Q: The target is high molecular weight rubredoxin, possibly a single domain of it: MCGHQDAFDDMVDAIDYPMFVVTVASSGRRAGCLVGFASQTSIDPQRFLIGISKRNHTHDIALDADHLAVHLLPKDRLDLAKLFGGHSGYEVDKFTRCEWSEGPHGLPILDGAAFWFAGEILRRIDTGDHDGFLLEPVDGGTRTGSEDPKAWITFSDVHDLEPGRDA

The starting minibinder is: HDYRAEFGRALEDFLRAVSDSEDLQERAERKRQRVMDALDADGPDSAAFKLAASLFVRFLARVYFHYVLGADGQ

Here is the predicted structure of the unmutated complex.
């Protein structure tokens, strides 16, 4: 039975993938976290599915919310990814340590994001150690620049990893 | 002192601190052993060792992110 477990682990561990910062606001509280379990799941209608760890403070607030904001960060904002990926919302108010503004539905929108969208939560799905949040995009924005970076923060960037070179 | 045995114990201690899952422990130990086997058989500059090590480190990073960082800031 362990052969398929190792094959699955090997596949998902060989993949590098973009990391997103998710923010939420509900009942006078705001939170945010870095997520990697995320993908578009439909073109028409537009759907995006994100996983938030059941152990994360952001998850608790998201259970009471109607919307989430999803942010894609350029590689030169690794500091922002590490802020949201390395600190508990129970221990540190991350929103005092970065530039952000209130966006649609009261959502915190991070100034450092290259792209963001606000999604309506259509469904919550128990996927195991995470809950899946199925989103319909309802608003969004793009940061304009003279040269558009083509590389976004990935799992390897956050963990300081290089494929095939780690030991 | 057996540095490999110490590494094995440290890994086990870490994983048990973050999860009660025997399945997770067994998966991690198989990956550690694969790394050590590749090191012994093919050496530290080999493609086989580098791949095994990369997959293992990425597995540990994924576990650490979920159980340690995700609990506090994912």
């Amino acid at each position: 039975m362990c052969g398929h477990q190792d094959a699955f682990d090997d596949m998902v561990d060989a993949i590098d993938y973009p990391m997103f910062v998710v923010t939420v606001a509900s009942s006078g509280r705001r939170a945010g976290c870095l997520v990697g379990f995320a993908s578009q799941t439909s073109i028409d209608p537009q759907r995006f599915l994100i996983g938030i760890s059941k152990r994360n403070h952001t998850h608790d607030i998201a259970l009471d919310a109607d919307h989430l904001a999803v942010h894609l960060l350029p590689k030169d904002r690794l500091d922002l990814a590490k802020l949201f990926g390395g600190h508990s919302g129970y221990e540190v108010d991350k929103f005092t340590r970065c530039e952000w503004s209130e966006g649609p539905h009261g959502l915190p929108i991070l100034d450092g994001a290259a792209f963001w969208f606000a999604g309506e939560i259509l469904r919550r799905i128990d996927t195991g150690d995470h809950d899946g949040f199925l989103l319909e995009p309802v608003d969004g924005g793009t940061r304009t620049g003279s040269e558009d970076p083509k590389a976004w923060i990935t799992f390897s960037d956050v963990h300081d990893l290089e494929p095939g070179r780690d030991a | 002192h057996d540095y490999r045995a110490e590494f094995g114990r440290a890994l086990e201690d870490f994983l048990r601190a973050v999860s009660d899952s025997e399945d997770l422990q067994e998966r991690a130990e198989r990956k550690r052993q694969r790394v050590m086997d590749a090191l012994d058989a093919d050496g530290p500059d080999s493609a086989a060792f580098k791949l095994a090590a990369s997959l293992f480190v990425r597995f540990l990073a994924r576990v650490y992110f979920h159980y340690v960082l995700g609990a506090d800031g994912q």

A: Every structure and change in binding here comes from prediction, not measurement.

Q: Would the binder swap K50E tighten or loosen the grip on the target?

A: Loosen it, by prediction. K50, on helix 3, grazes target D166, and the variant has no reliable pose. A second acid there may be repelled.

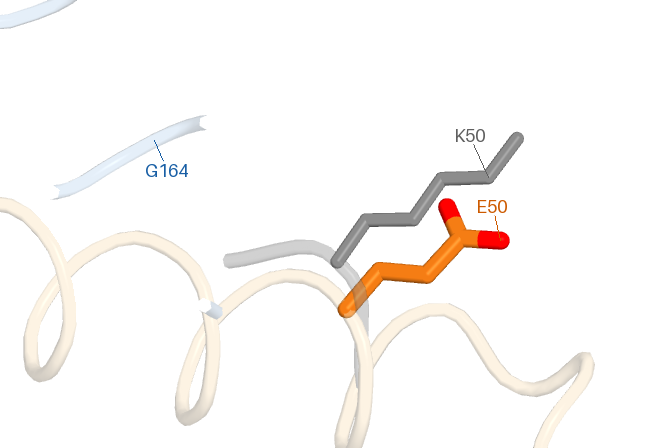
K50E near target G164, with the old side chain gray, the new one orange and the target blue. Only one of the repeated predictions is pictured each time, with dashes for its possible hydrogen bonds; only those that persist from model to model count as bonds in the text.

Q: Explain what Q74H does to binding.

A: It impairs predicted binding. The binder's terminal glutamine only brushes target N56, and the variant cannot be placed confidently, so the cause is unclear.

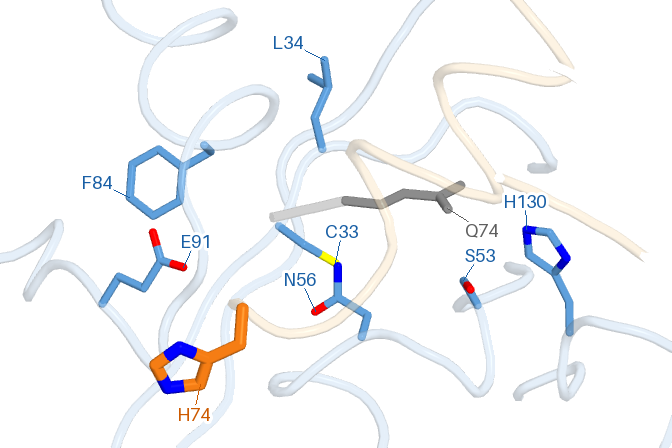
Q74H, overlaid on the earlier pose, near target S53, N56 and F84.

Q: In what direction, if any, would K31R, R34N and A71G together move binding?

A: Downward, in the model. Binder K31 forms salt bridges with target D6 and D9, R34 pairs with target D10, and A71 rests against target R55. The variant's pose is uncertain. Losing R34's charge could matter, but this trial isolates no single swap.

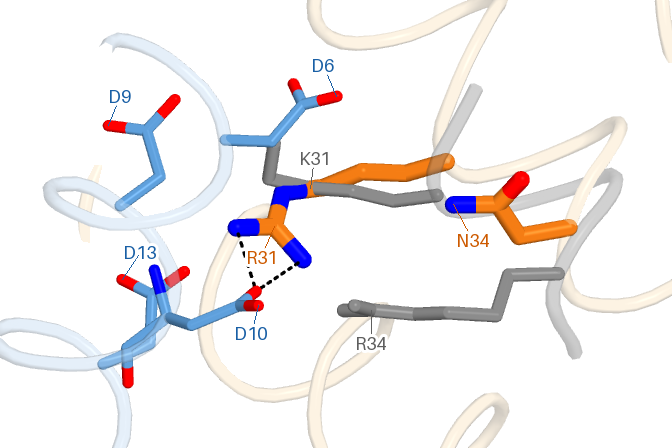
K31R and R34N beside target D6, D9, D10 and D13.

Q: Is complex formation favored or disfavored by S54H?

A: Disfavored, as computed. S54, on helix 3, lightly touches target D166. The bulkier histidine may fit poorly, though there is no dependable pose to confirm that.

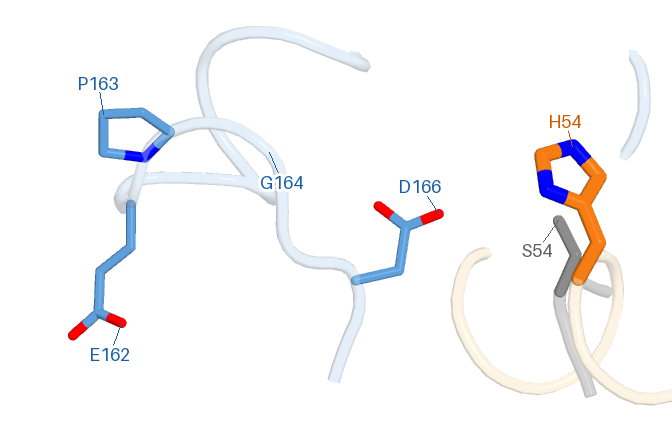
S54H near target E162, P163, G164 and D166.

Q: After K50R, V57I and L69Q, does binding go down?

A: No, it is predicted to go up, and this becomes the parent sequence, the one later swaps build on. Loop residue L69 only skims the target, whereas Q69 hydrogen-bonds to target L34's backbone, lies against target G85 and bonds through its own backbone to target N56. R50 has no steady contact, and I57, like valine, grazes target L161.

The pose also shifts, pairing binder D20 with target R55 and costing binder H66 contacts with target D129 and H130. Glutamine's amide plausibly suits exposed backbone, but the credit cannot be divided.

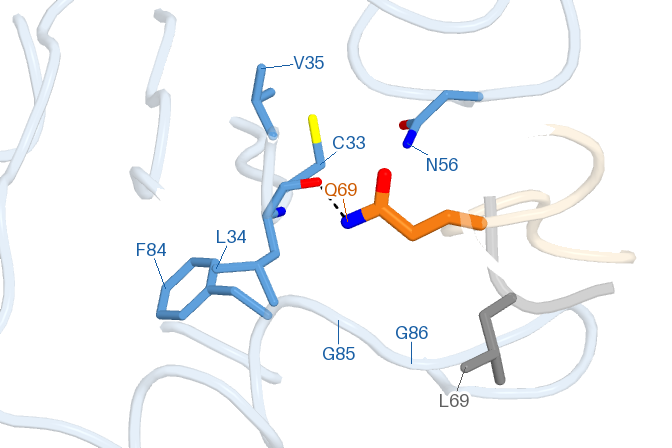
L69Q among target L34, N56 and G85.

Q: Say the binder carries A5R. Gain, loss, or no real change?

A: No real change is expected, so the parent sequence stays. Neither residue at this helix 1 position steadily contacts the target.

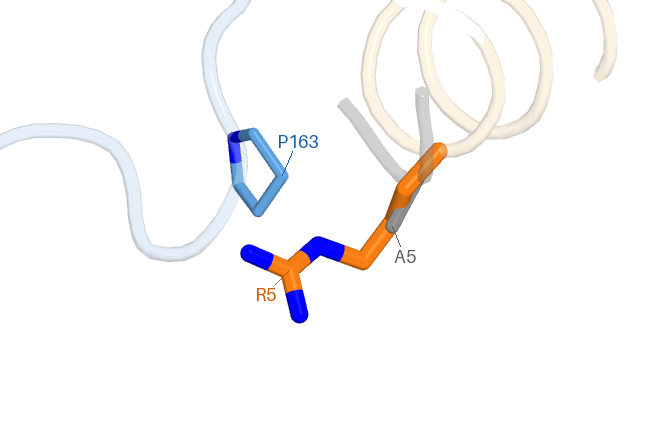
A5R with target P163.

Q: Would V68L tighten or loosen the grip?

A: Tighten it greatly, by prediction, and L68 is kept. At the end of helix 3, valine sits against target R55, which leucine hardly reaches. Binder Y67 gains a backbone hydrogen bond to that arginine, while Q69 loses its bond to target N56 and some packing disappears elsewhere. These contacts don't explain so large a gain.

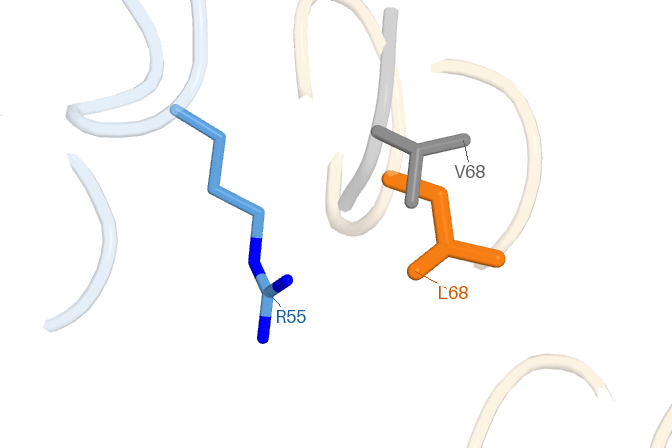
V68L beside target R55.

Q: Explain what E22P does to binding.

A: It enhances modelled binding and joins the parent sequence. Neither residue holds a target contact, though binder H66 now meets target G36. Proline may stiffen the start of helix 2, an indirect effect that remains a guess.

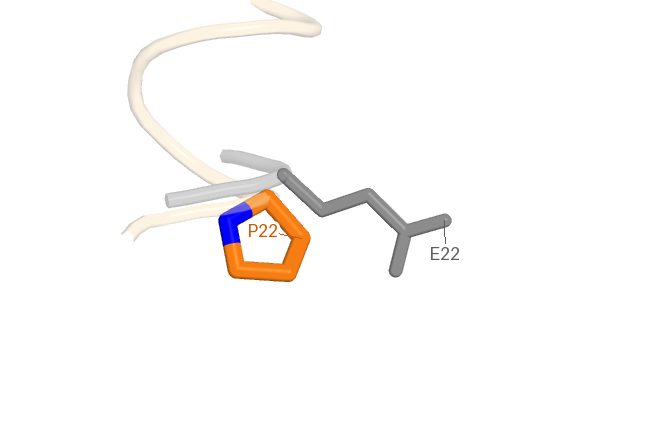
E22P, with no target residue close enough to draw.

Q: Which way, if any, would F65L move binding?

A: It stays about level in the model, so F65 remains. On helix 3, phenylalanine lies against target F155 and V158, and leucine against target M19 and F155. This hydrophobic patch seems to accept either.

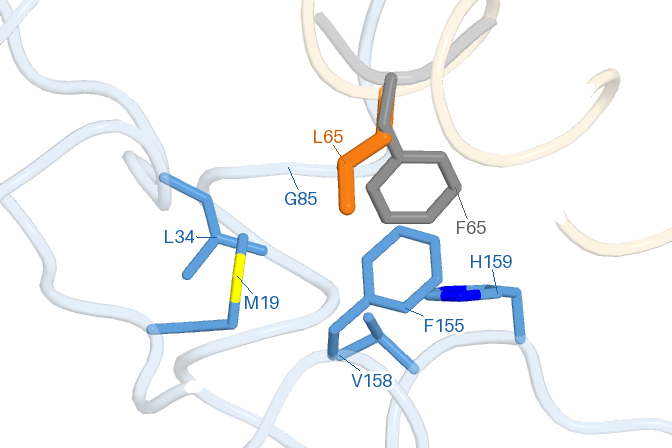
F65L among target M19, F155 and V158.

Q: Does R27E favor or disfavor complex formation?

A: It strongly disfavors it, as computed. R27, on helix 2, leans on target Q5 and forms a salt bridge with target D9. The variant has no trustworthy pose, probably because glutamate brings negative charge to an acidic target helix.

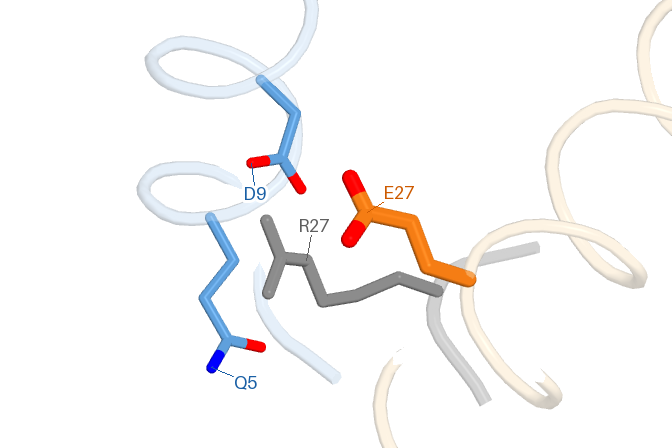
R27E beside target Q5 and D9.

Q: Does binding drop after F59S?

A: Yes, it is predicted to drop. F59, on helix 3, presses against target D9. Serine instead hydrogen-bonds to target D13, but binder K31 loses its salt bridge to target D6, and binder L55 and R58 lose some packing. The ring's bulk may help seat these neighbors.

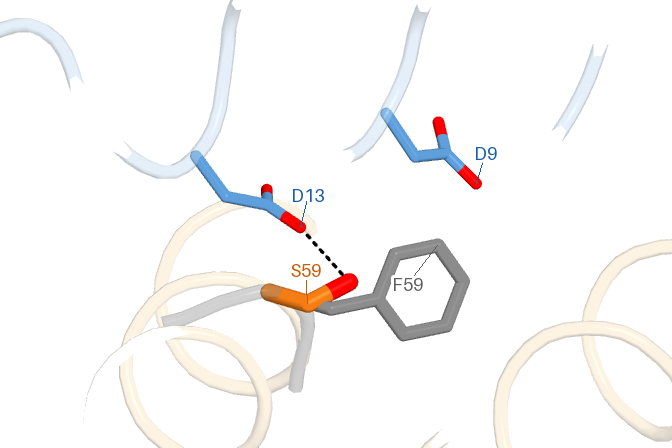
F59S beside target D9 and D13.

Q: Suppose D20W, R50Q and L68E go in together. Gain, loss, or no real change?

A: A large predicted loss. Binder D20, in a loop, has a salt bridge to target R55, whereas tryptophan finds no lasting contact. E68 forms its own bridge to that arginine, and position 50 has no steady partner either way. A replacement bridge evidently guarantees nothing, though no one swap can be blamed.

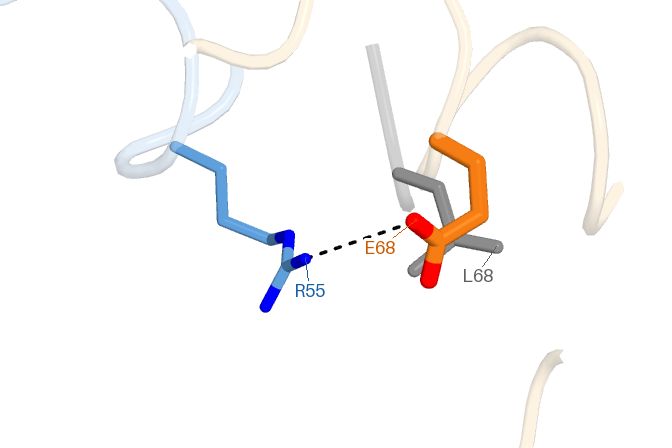
L68E beside target R55.

Q: Would R62E make the grip tighter or looser?

A: Far looser, in the model. R62, on helix 3, bridges target D9 and D13 and rests on target V12. Glutamate hydrogen-bonds to target Y17 and contacts target F155, but gives up both bridges and sits near the like charge of target D13, which probably outweighs those additions.

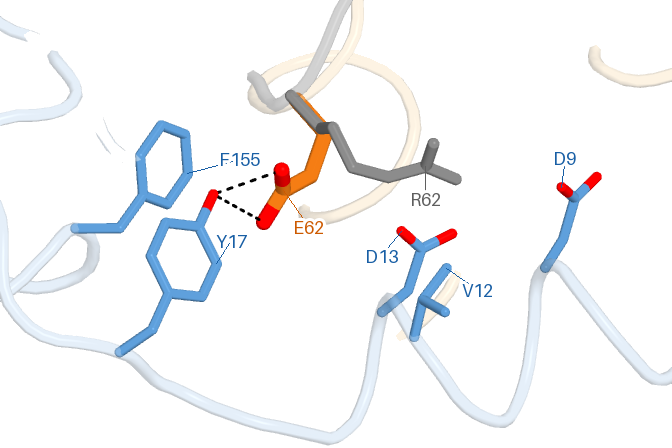
R62E among target D9, V12, D13, Y17 and F155.

Q: Explain what L68V does to binding.

A: It leaves predicted binding about unchanged, so L68 stays. Leucine's faint contact with target R55 goes, binder F65 gains packing, and binder R58 loses hydrogen bonds to target I15 and S156. Undoing V68L thus fails to undo its large gain. The parent sequence now carries P22, so the effect may depend on context, but the contacts don't settle it.

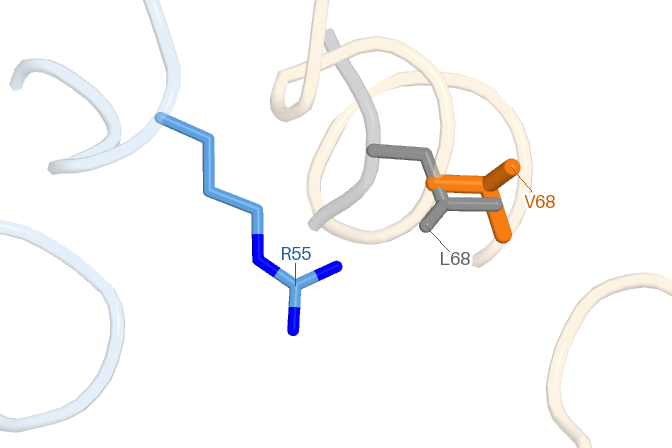
L68V near target R55.

Q: In what direction, if any, would A41R shift binding?

A: Essentially none is expected, and the swap is not kept. This helix 2 position has no stable target contact with either side chain, although binder H66 slips off target G36.

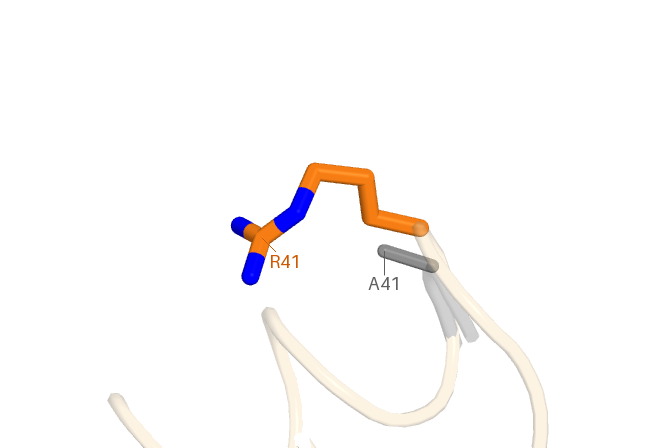
A41R, with no target residue near enough to show.

Q: Is the complex favored or disfavored by R62M?

A: Heavily disfavored, by prediction. Methionine only brushes target V12, D13, F37 and F155, and arginine's salt bridges vanish. The pose shifts, and binder K31 loses its bridge to target D6. Since neutral and acidic replacements both fare badly, the positive charge at 62 appears important in itself.

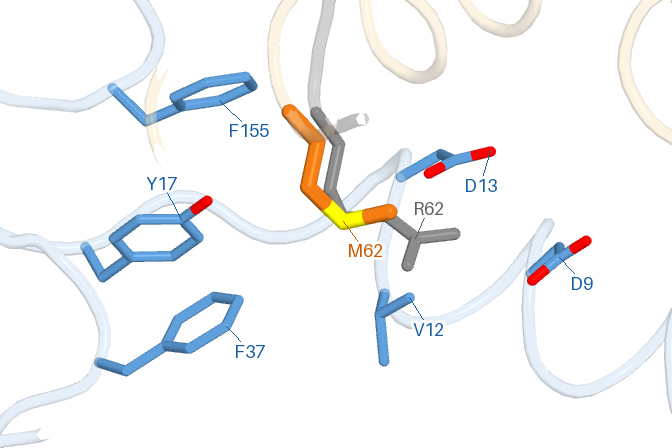
R62M among target D9, V12, D13, F37 and F155.

Q: Which design comes out best overall?

A: The one carrying E22P, K50R, V57I, V68L and L69Q. It has a confidently modelled interface and is predicted to bind far better than the start.

Its sequence is: HDYRAEFGRALEDFLRAVSDSPDLQERAERKRQRVMDALDADGPDSAAFRLAASLFIRFLARVYFHYLQGADGQ

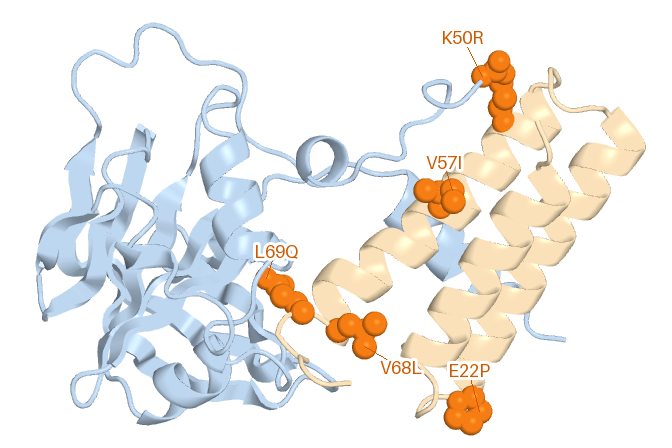
The final complex, with the target pale blue, the binder pale orange and side chains that differ from the start as orange spheres.

Q: What does this target want from a binder?

A: The predictions favor positive side chains facing target D6, D9, D10 and D13. Binder R27, R30, K31, R34 and R62 supply them, with single swaps supporting R27 and R62 most directly. Along binder helix 3, they favor bulk at 59 and a hydrophobic residue at 65, either phenylalanine or leucine, alongside packing from L55 and A61 and hydrogen bonds from R58.

Farther along, binder Q69 bonds to target backbone, and binder D20 and Y67 engage target R55, though none is tested alone. Binder P22 and L68 each bring a computed gain without a clear contact explanation, and valine later does about as well at 68.

The predictions argue against acids at binder positions 27, 50 and 62, methionine at 62, serine at 59, and histidine at 54 or 74. Above all, they favor keeping the salt bridges to the target's acidic helix intact.